The target is the preprotein translocase subunit SecB from Bacteroidota: MLEAQKAAFSFESFKVPKFSYDEGNHLGTELNVGFLPSGQYNSESGKFELTLKFVTHDVGNENKVVFELTSISIFKFSPAVPFNEIPPFFYKNAIAIIFPYIRSFISTLTLQADTKLLKLGLMNLSNLEKPLIANTTEV

The starting binder is a nanobody, numbered sequentially rather than by an antibody scheme: QVQLQESGGGLVQAGGSLRLSCAASGSTVSTYVMGWYRQAPGKQRELVAVIDDDKIYYADSVKGRFTISRDNAKNTVYLQMDSLRPEDTAVYYCNALDLLRGAREYWGQGTQVTVSS

In silico complex, binder last:
Amino acid sequence: MLEAQKAAFSFESFKVPKFSYDEGNHLGTELNVGFLPSGQYNSESGKFELTLKFVTHDVGNENKVVFELTSISIFKFSPAVPFNEIPPFFYKNAIAIIFPYIRSFISTLTLQADTKLLKLGLMNLSNLEKPLIANTTEV
Amino acid sequence: QVQLQESGGGLVQAGGSLRLSCAASGSTVSTYVMGWYRQAPGKQRELVAVIDDDKIYYADSVKGRFTISRDNAKNTVYLQMDSLRPEDTAVYYCNALDLLRGAREYWGQGTQVTVSS
Repeated sequence: MLEAQKAAFSFESFKVPKFSYDEGNHLGTELNVGFLPSGQYNSESGKFELTLKFVTHDVGNENKVVFELTSISIFKFSPAVPFNEIPPFFYKNAIAIIFPYIRSFISTLTLQADTKLLKLGLMNLSNLEKPLIANTTEV
Repeated sequence: QVQLQESGGGLVQAGGSLRLSCAASGSTVSTYVMGWYRQAPGKQRELVAVIDDDKIYYADSVKGRFTISRDNAKNTVYLQMDSLRPEDTAVYYCNALDLLRGAREYWGQGTQVTVSS
């Protein structure tokens, strides 16, 4: 029997529309790394737009931004589901899908800028599901 | 390092109310993403509520019955649980996430909530 599939989604695209790197803002010895996820969901089209900002601050220089990156990822639910029926596992899985793309972008930048300041290492970003889900809105 | 201590759990009859508290020490958590999870026996831990600045999320199973709030002056987060049901029986865990310092995550030890029919 063909049972109606639970919400199924696909990863459609990833891009970095904005980034900056200012090595001159690094004057201290410590960098803090921050993440700012958010989402916008259109329940008619099934389109989920995930925005993830990655920022490093120089603690020893008035928390000036050394590196920032804004990424936009598009996911599509087929068929579209109501906003309240987005499966909870989507939010964690979406983060896991896009993180390798962010790591690849940063690794490329590190090589081209001849810098060692932008190391992500082994990070567990599954905990970003909380801020993502709290900052996701229906459009 | 942040330490989280939950309190306010206990035994309550169905339809009753409890207020859980999560007191944070070691650092101010006013900029952290705070949340409550619960885990019933034999089940996976599930997200119940999140507060991130002025943005609040509730799981569908508790929406309209539970209220998350924070008091930054007391470095404390609350979960007001009204109209409790036996299905709400679980260990409730406070969770703090520091998005500004590498997405560091802290967990409390949990507090038992038991709702009798």

The site has two parts. The nanobody's CDR3 loop forms backbone hydrogen bonds with a target strand at Val33 and Phe35, while other binder residues cover a helical stretch from Asn127 to Asn135, surrounding the target's Lys130. All structures here are models, and the effects on binding are predictions from scoring them, not measurements.

The first step changes the binder's arginine 101 to phenylalanine and alanine 103 to asparagine. It is far inferior by the score, with no reliable binding pose. Arg101 only grazes the target, but Ala103 rests on the target's Phe35, where a polar amide may fit poorly. Either replacement could be responsible.

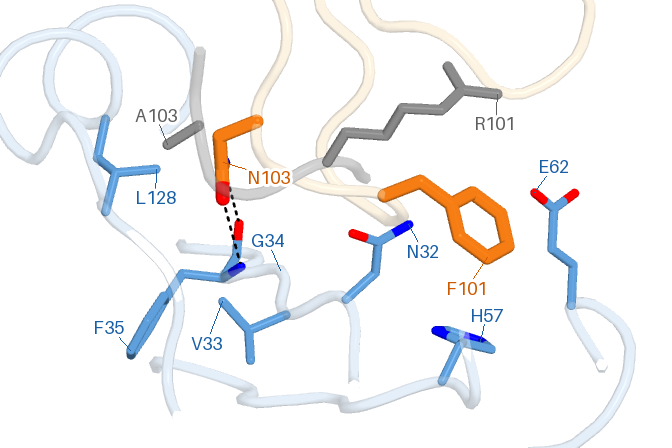
Arginine 101 to phenylalanine and alanine 103 to asparagine near the target's Asn32 and Phe35, with old side chains gray, new ones orange and target residues blue. In every panel, a dashed line is a polar contact in that particular model; a bond that most other predictions lack is treated as absent in the text.

Next come leucine 97 to arginine, leucine 99 to isoleucine, arginine 101 to valine and glycine 102 to glutamine. The score rates this far inferior, and the pose is uncertain. Binder residues 99 and 102 supply the backbone bonds to the strand, and arginine at 97 would bring positive charge near the target's Lys130, so there are several suspects.

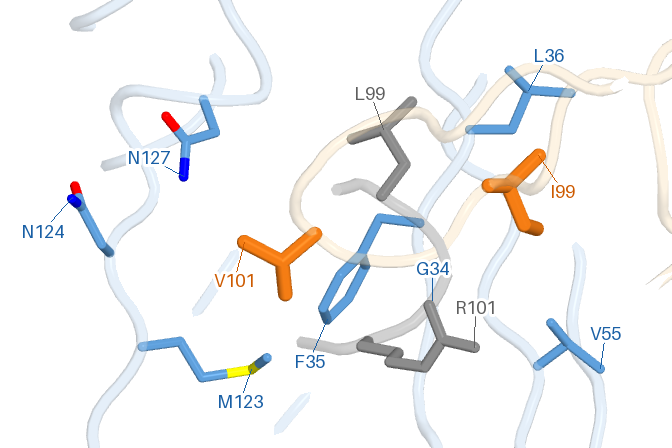
Leucine 99 to isoleucine and arginine 101 to valine, with the target's Gly34, Phe35 and Leu36.

Changing valine 50 to leucine, leucine 99 to aspartate, leucine 100 to methionine and glycine 102 to alanine is also far inferior. No convincing complex emerges. One possible cost is putting a charge where the binder's Leu99 meets the target's nonpolar Pro131.

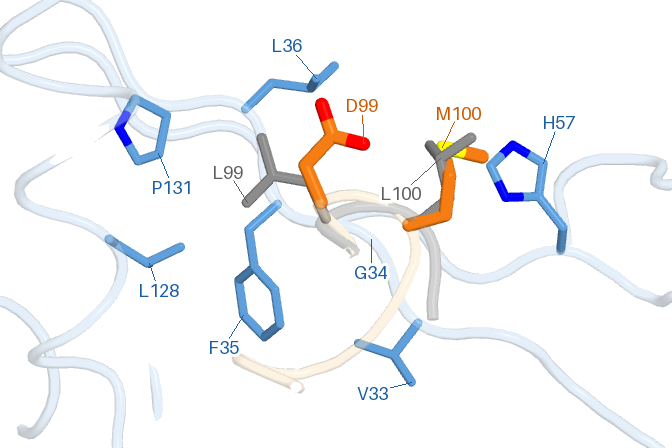
Leucine 99 to aspartate and leucine 100 to methionine, overlaid on the earlier pose by the target's Gly34, Phe35 and Pro131.

With asparagine 95 to histidine and glycine 102 to glutamate, the score is far inferior and the binder's placement unresolved. Its Asn95 hydrogen-bonds to the target's Lys130, and a bulkier ring may not reproduce that geometry, though the glutamate could equally be at fault.

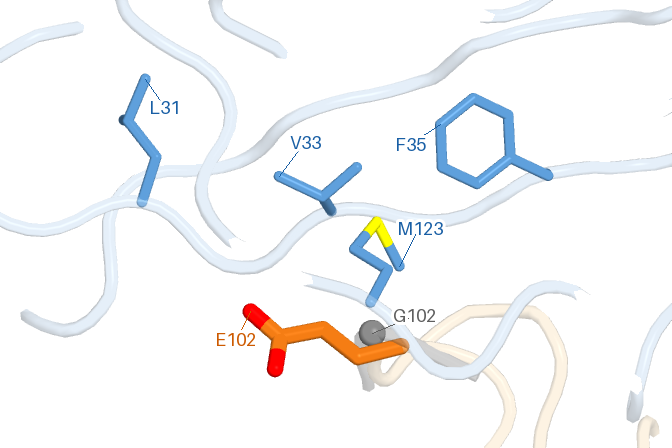
Glycine 102 to glutamate beside the target's Leu31, Val33 and Phe35.

Lysine 55 to arginine together with leucine 99 to tryptophan proves far inferior, again without a dependable pose. The binder's Lys55 lies against the target's Ala134 and Asn135. Arginine keeps its charge, whereas tryptophan may crowd the space between the target's strand and Pro131.

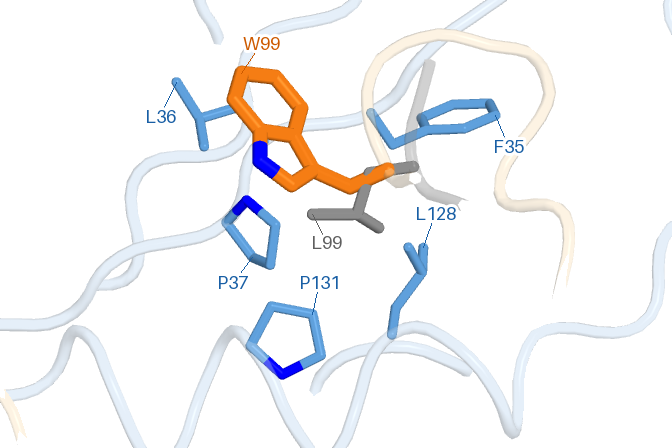
Leucine 99 to tryptophan near the target's Phe35, Leu36 and Pro131.

A single replacement follows, leucine 97 to asparagine, and it is far inferior by the score. The leucine nestles against the target's Asn127, Lys130 and Pro131, and without it the model cannot settle on a pose. A shorter, polar side chain probably covers this surface poorly.

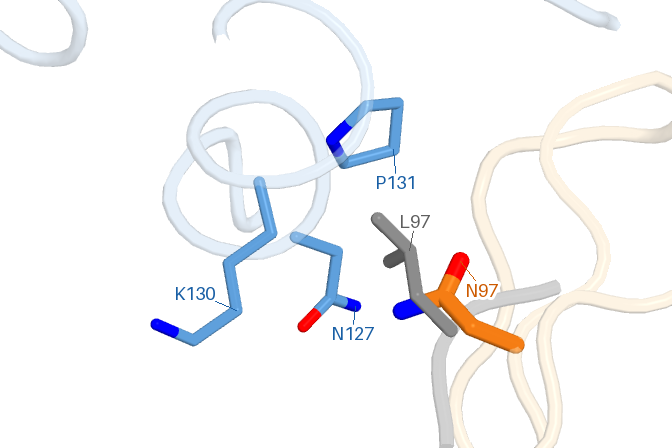
Leucine 97 to asparagine, with the target's Asn127, Lys130 and Pro131.

Leucine 100 to methionine, this time alone, is superior by the score and becomes the working design. Leucine only skims the target's strand, while methionine lies against Gly34 there. A target glycine leaves the backbone exposed, and a flexible, unbranched side chain can plausibly settle over it.

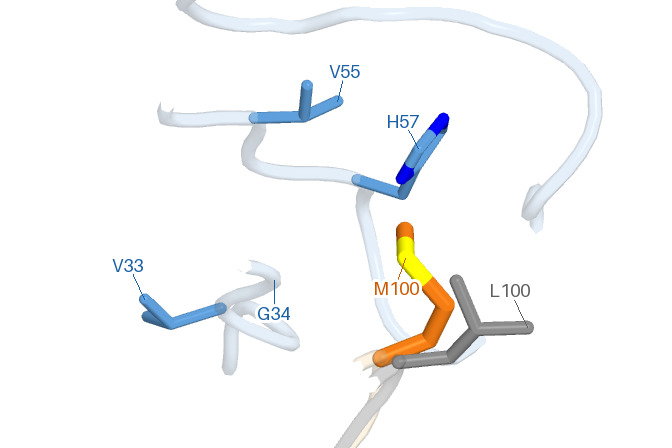
Leucine 100 to methionine by the target's Val33, Gly34 and Val55.

The next step, arginine 101 to serine with glutamate 105 to lysine, comes out far inferior and yields no trustworthy pose. The binder's Glu105 forms a salt bridge with the target's Lys130, so reversing its charge likely turns attraction into repulsion.

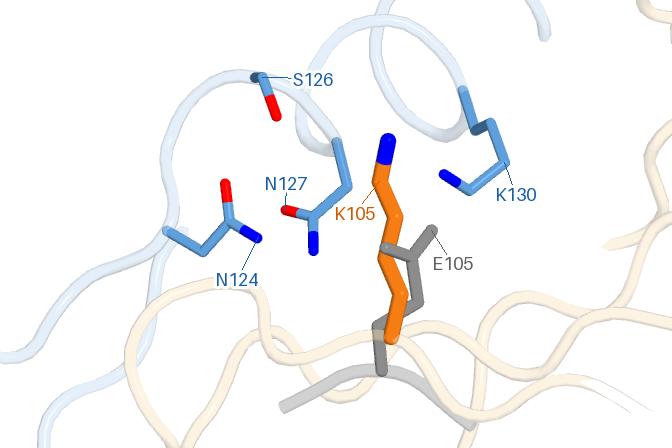
Glutamate 105 to lysine, overlaid on the earlier pose near the target's Asn127 and Lys130.

Glycine 102 to asparagine and alanine 103 to leucine give a far superior score, and both join the working design. Asn102 keeps the backbone pairing with the target's Val33 and adds hydrogen bonds to that backbone and to the target's Asn32. Leu103 reaches a hydrophobic patch formed by the target's Phe35, Met123, Leu125 and Leu128, although the alanine's backbone bond to Asn127 drops out. The binder's Arg101 also settles against Asn32. Both replacements look chemically well matched, but their contributions cannot be separated.

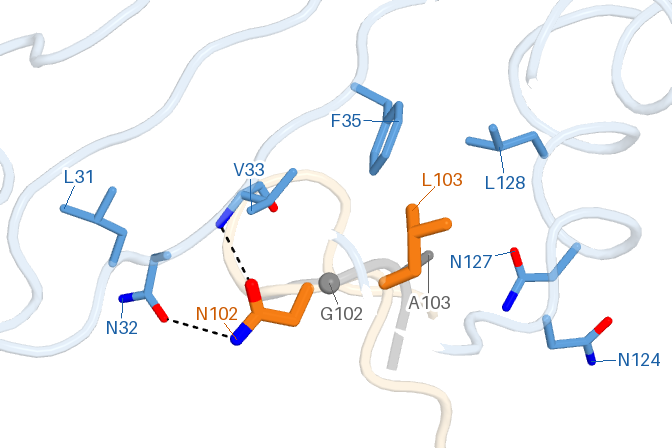
Glycine 102 to asparagine and alanine 103 to leucine among the target's Asn32, Val33, Phe35 and Leu128.

Leucine 97 to methionine plus asparagine 102 to serine is far inferior to that design, and its pose is in doubt. Serine may be too short for the asparagine's hydrogen bonds, and methionine, though nonpolar, may fit differently against the target's Pro131.

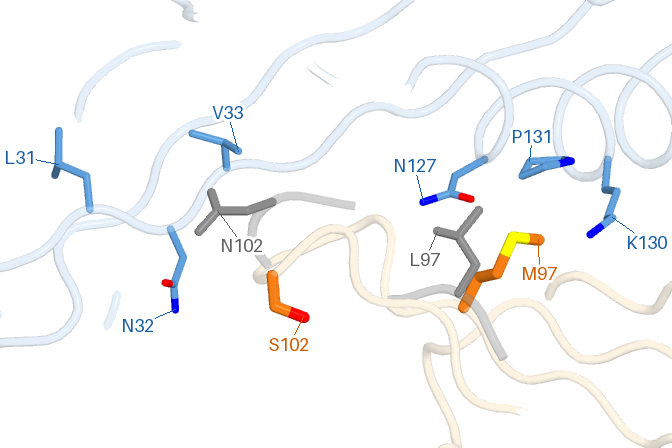
Leucine 97 to methionine and asparagine 102 to serine, with the target's Asn32, Val33 and Pro131.

On its own, glutamate 105 to asparagine is far inferior by the score. No firm pose is found. A shorter, neutral amide cannot form the salt bridge to the target's Lys130, which suggests that this position needs an acid and that merely avoiding positive charge is not enough.

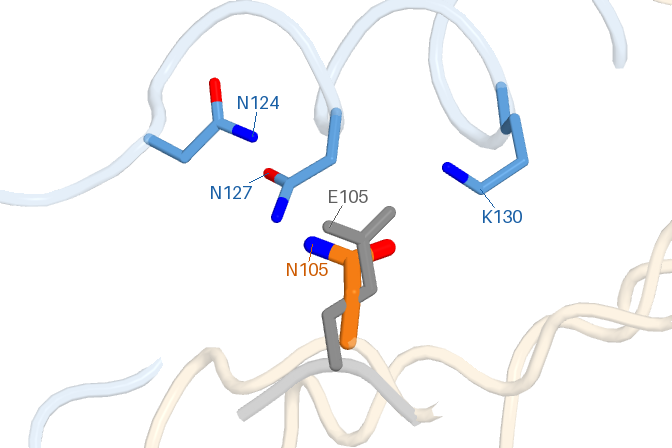
Glutamate 105 to asparagine, overlaid on the earlier pose beside the target's Asn127 and Lys130.

Asparagine 95 to leucine with methionine 100 to leucine scores as far inferior. Leu95 touches the target's Lys130 but cannot hydrogen-bond to it, and the binder's Leu47 and Leu97 lose contact with that lysine. Leu100 only brushes the strand, giving up methionine's packing on the target's Gly34 and Val55. A regained backbone bond from the binder's Leu103 to the target's Asn127 apparently does not compensate.

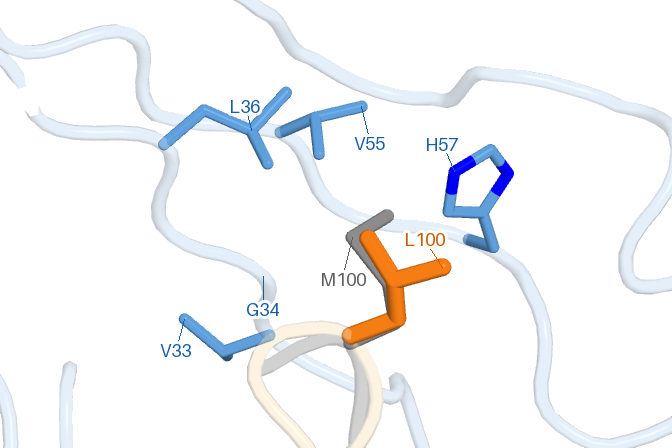
Methionine 100 to leucine near the target's Gly34, Leu36 and Val55.

Taking the binder's valine 33 to glycine and leucine 103 to tyrosine gives a far inferior result, with no credible pose. Glycine removes a side chain that covers the target's Lys130 and Pro131, and tyrosine may be too large or polar for the patch around the target's Phe35.

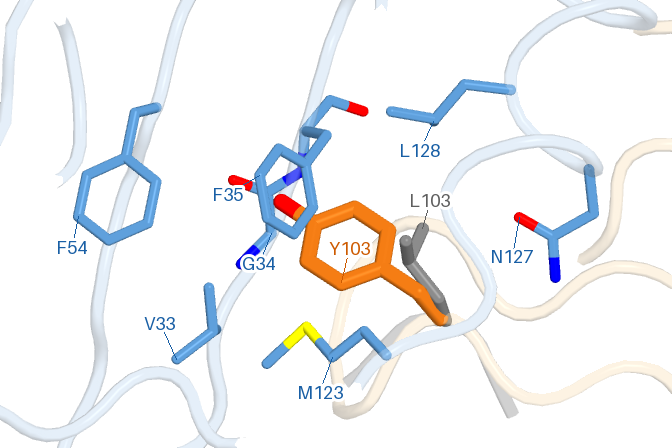
Leucine 103 to tyrosine, overlaid on the earlier pose by the target's Phe35, Met123 and Leu128.

Another step combines tyrosine 57 to glutamate, leucine 99 to tyrosine, arginine 101 to tyrosine and leucine 103 to valine. By the score it is far inferior, and the complex is poorly defined. It removes the binder's ring from the target's Ile133 and Ala134, alters both leucines' packing, and forfeits the salt bridge that Arg101 now makes with the target's Glu62. No single cause can be picked out.

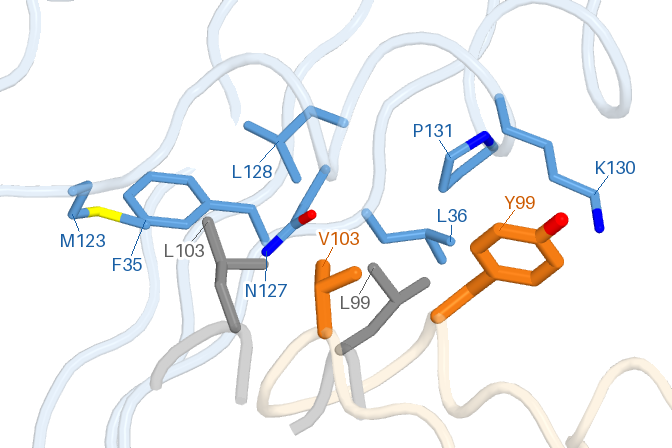
Leucine 99 to tyrosine and leucine 103 to valine, with the target's Phe35, Leu128 and Pro131.

Tyrosine 58 to serine leaves the score about level, so the working design stays as it is. Neither side chain makes lasting contact with the target.

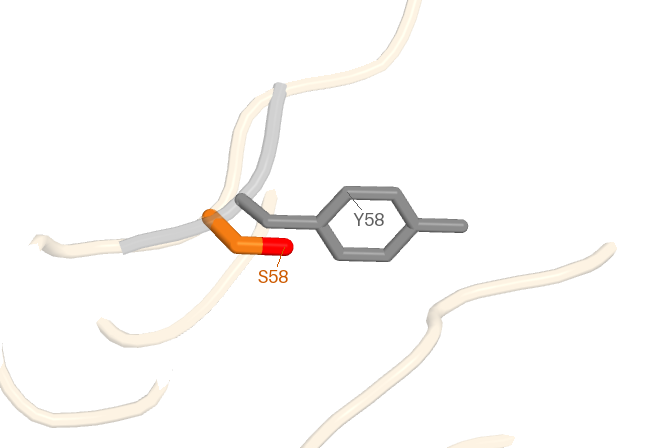
Tyrosine 58 to serine, with no target residue close enough to be drawn.

Aspartate 52 to leucine, paired with methionine 100 to leucine, is inferior by the score. Position 52 trades a hydrogen bond to the target's Asn135 for contact with Pro131, and the binder's Val50 slips off the target's Ala134. Leu100 again only skims the strand. Since leucine has already compared poorly with methionine there, this says little about position 52.

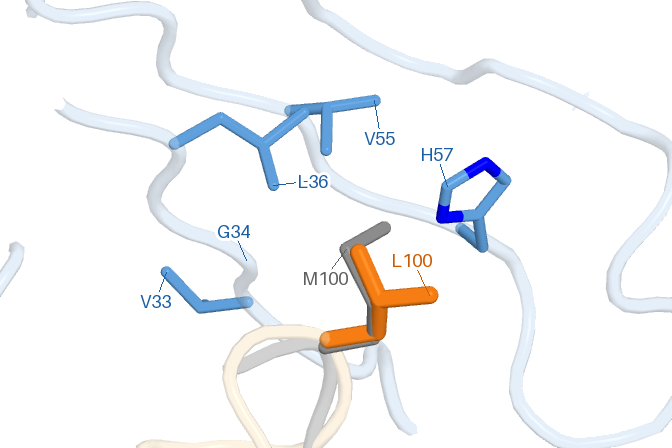
Methionine 100 to leucine beside the target's Val33, Gly34 and Val55.

Threonine 31 to aspartate, aspartate 52 to tryptophan, aspartate 53 to glycine and tyrosine 58 to serine are together superior by the score, and all enter the working design. Trp52 gives up the hydrogen bond but spans the target's Leu36, Pro131 and Asn135, linking strand and helix. The binder's Leu103 regains its backbone bond to the target's Asn127 and leaves Met123, while Met100 loses touch with the target's Val55. Binder positions 31, 53 and 58 have no persistent contacts before or after, making the broad tryptophan ring the likeliest contributor, though it is not tested alone.

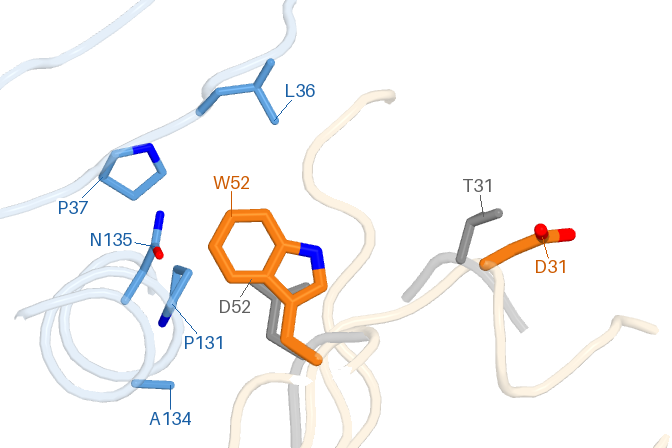
Aspartate 52 to tryptophan and threonine 31 to aspartate, with the target's Leu36, Pro131 and Asn135.

That design is the best overall, far superior to the start by the score and with a confidently predicted interface: QVQLQESGGGLVQAGGSLRLSCAASGSTVSDYVMGWYRQAPGKQRELVAVIWGDKIYSADSVKGRFTISRDNAKNTVYLQMDSLRPEDTAVYYCNALDLMRNLREYWGQGTQVTVSS

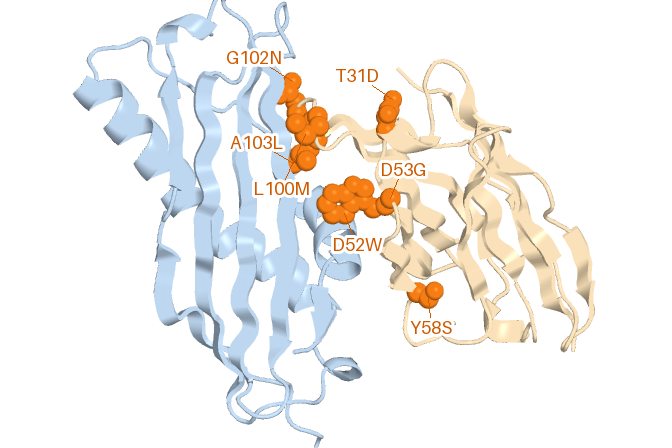
The whole final complex, target pale blue and binder pale orange, with side chains that differ from the start as orange spheres.

The predictions favor a binder that encloses the target's Lys130, with an acid at position 105, hydrogen bonds from Tyr37 and Asn95, and nonpolar cover from Val33, Leu47, Val50 and Leu97. Along the target's strand, they favor backbone pairing through binder positions 99 and 102, with leucine retained at 99 and flexible methionine at 100. They also favor the combination of hydrogen-bonding asparagine at 102 and leucine at 103, the latter in the target's Phe35 patch. The binder's Arg101 pairs with the target's Glu62, Lys55 and Tyr57 cover the helix around the target's Ala134, and a large aromatic at 52 appears useful.

The clearest things to avoid, on these predictions, are losing the charge at 105, putting a small polar residue at 97 and returning to leucine at 100. Aromatics at 99 or 103 and replacements at 95 also fare badly, but only in combinations, so those warnings are less certain.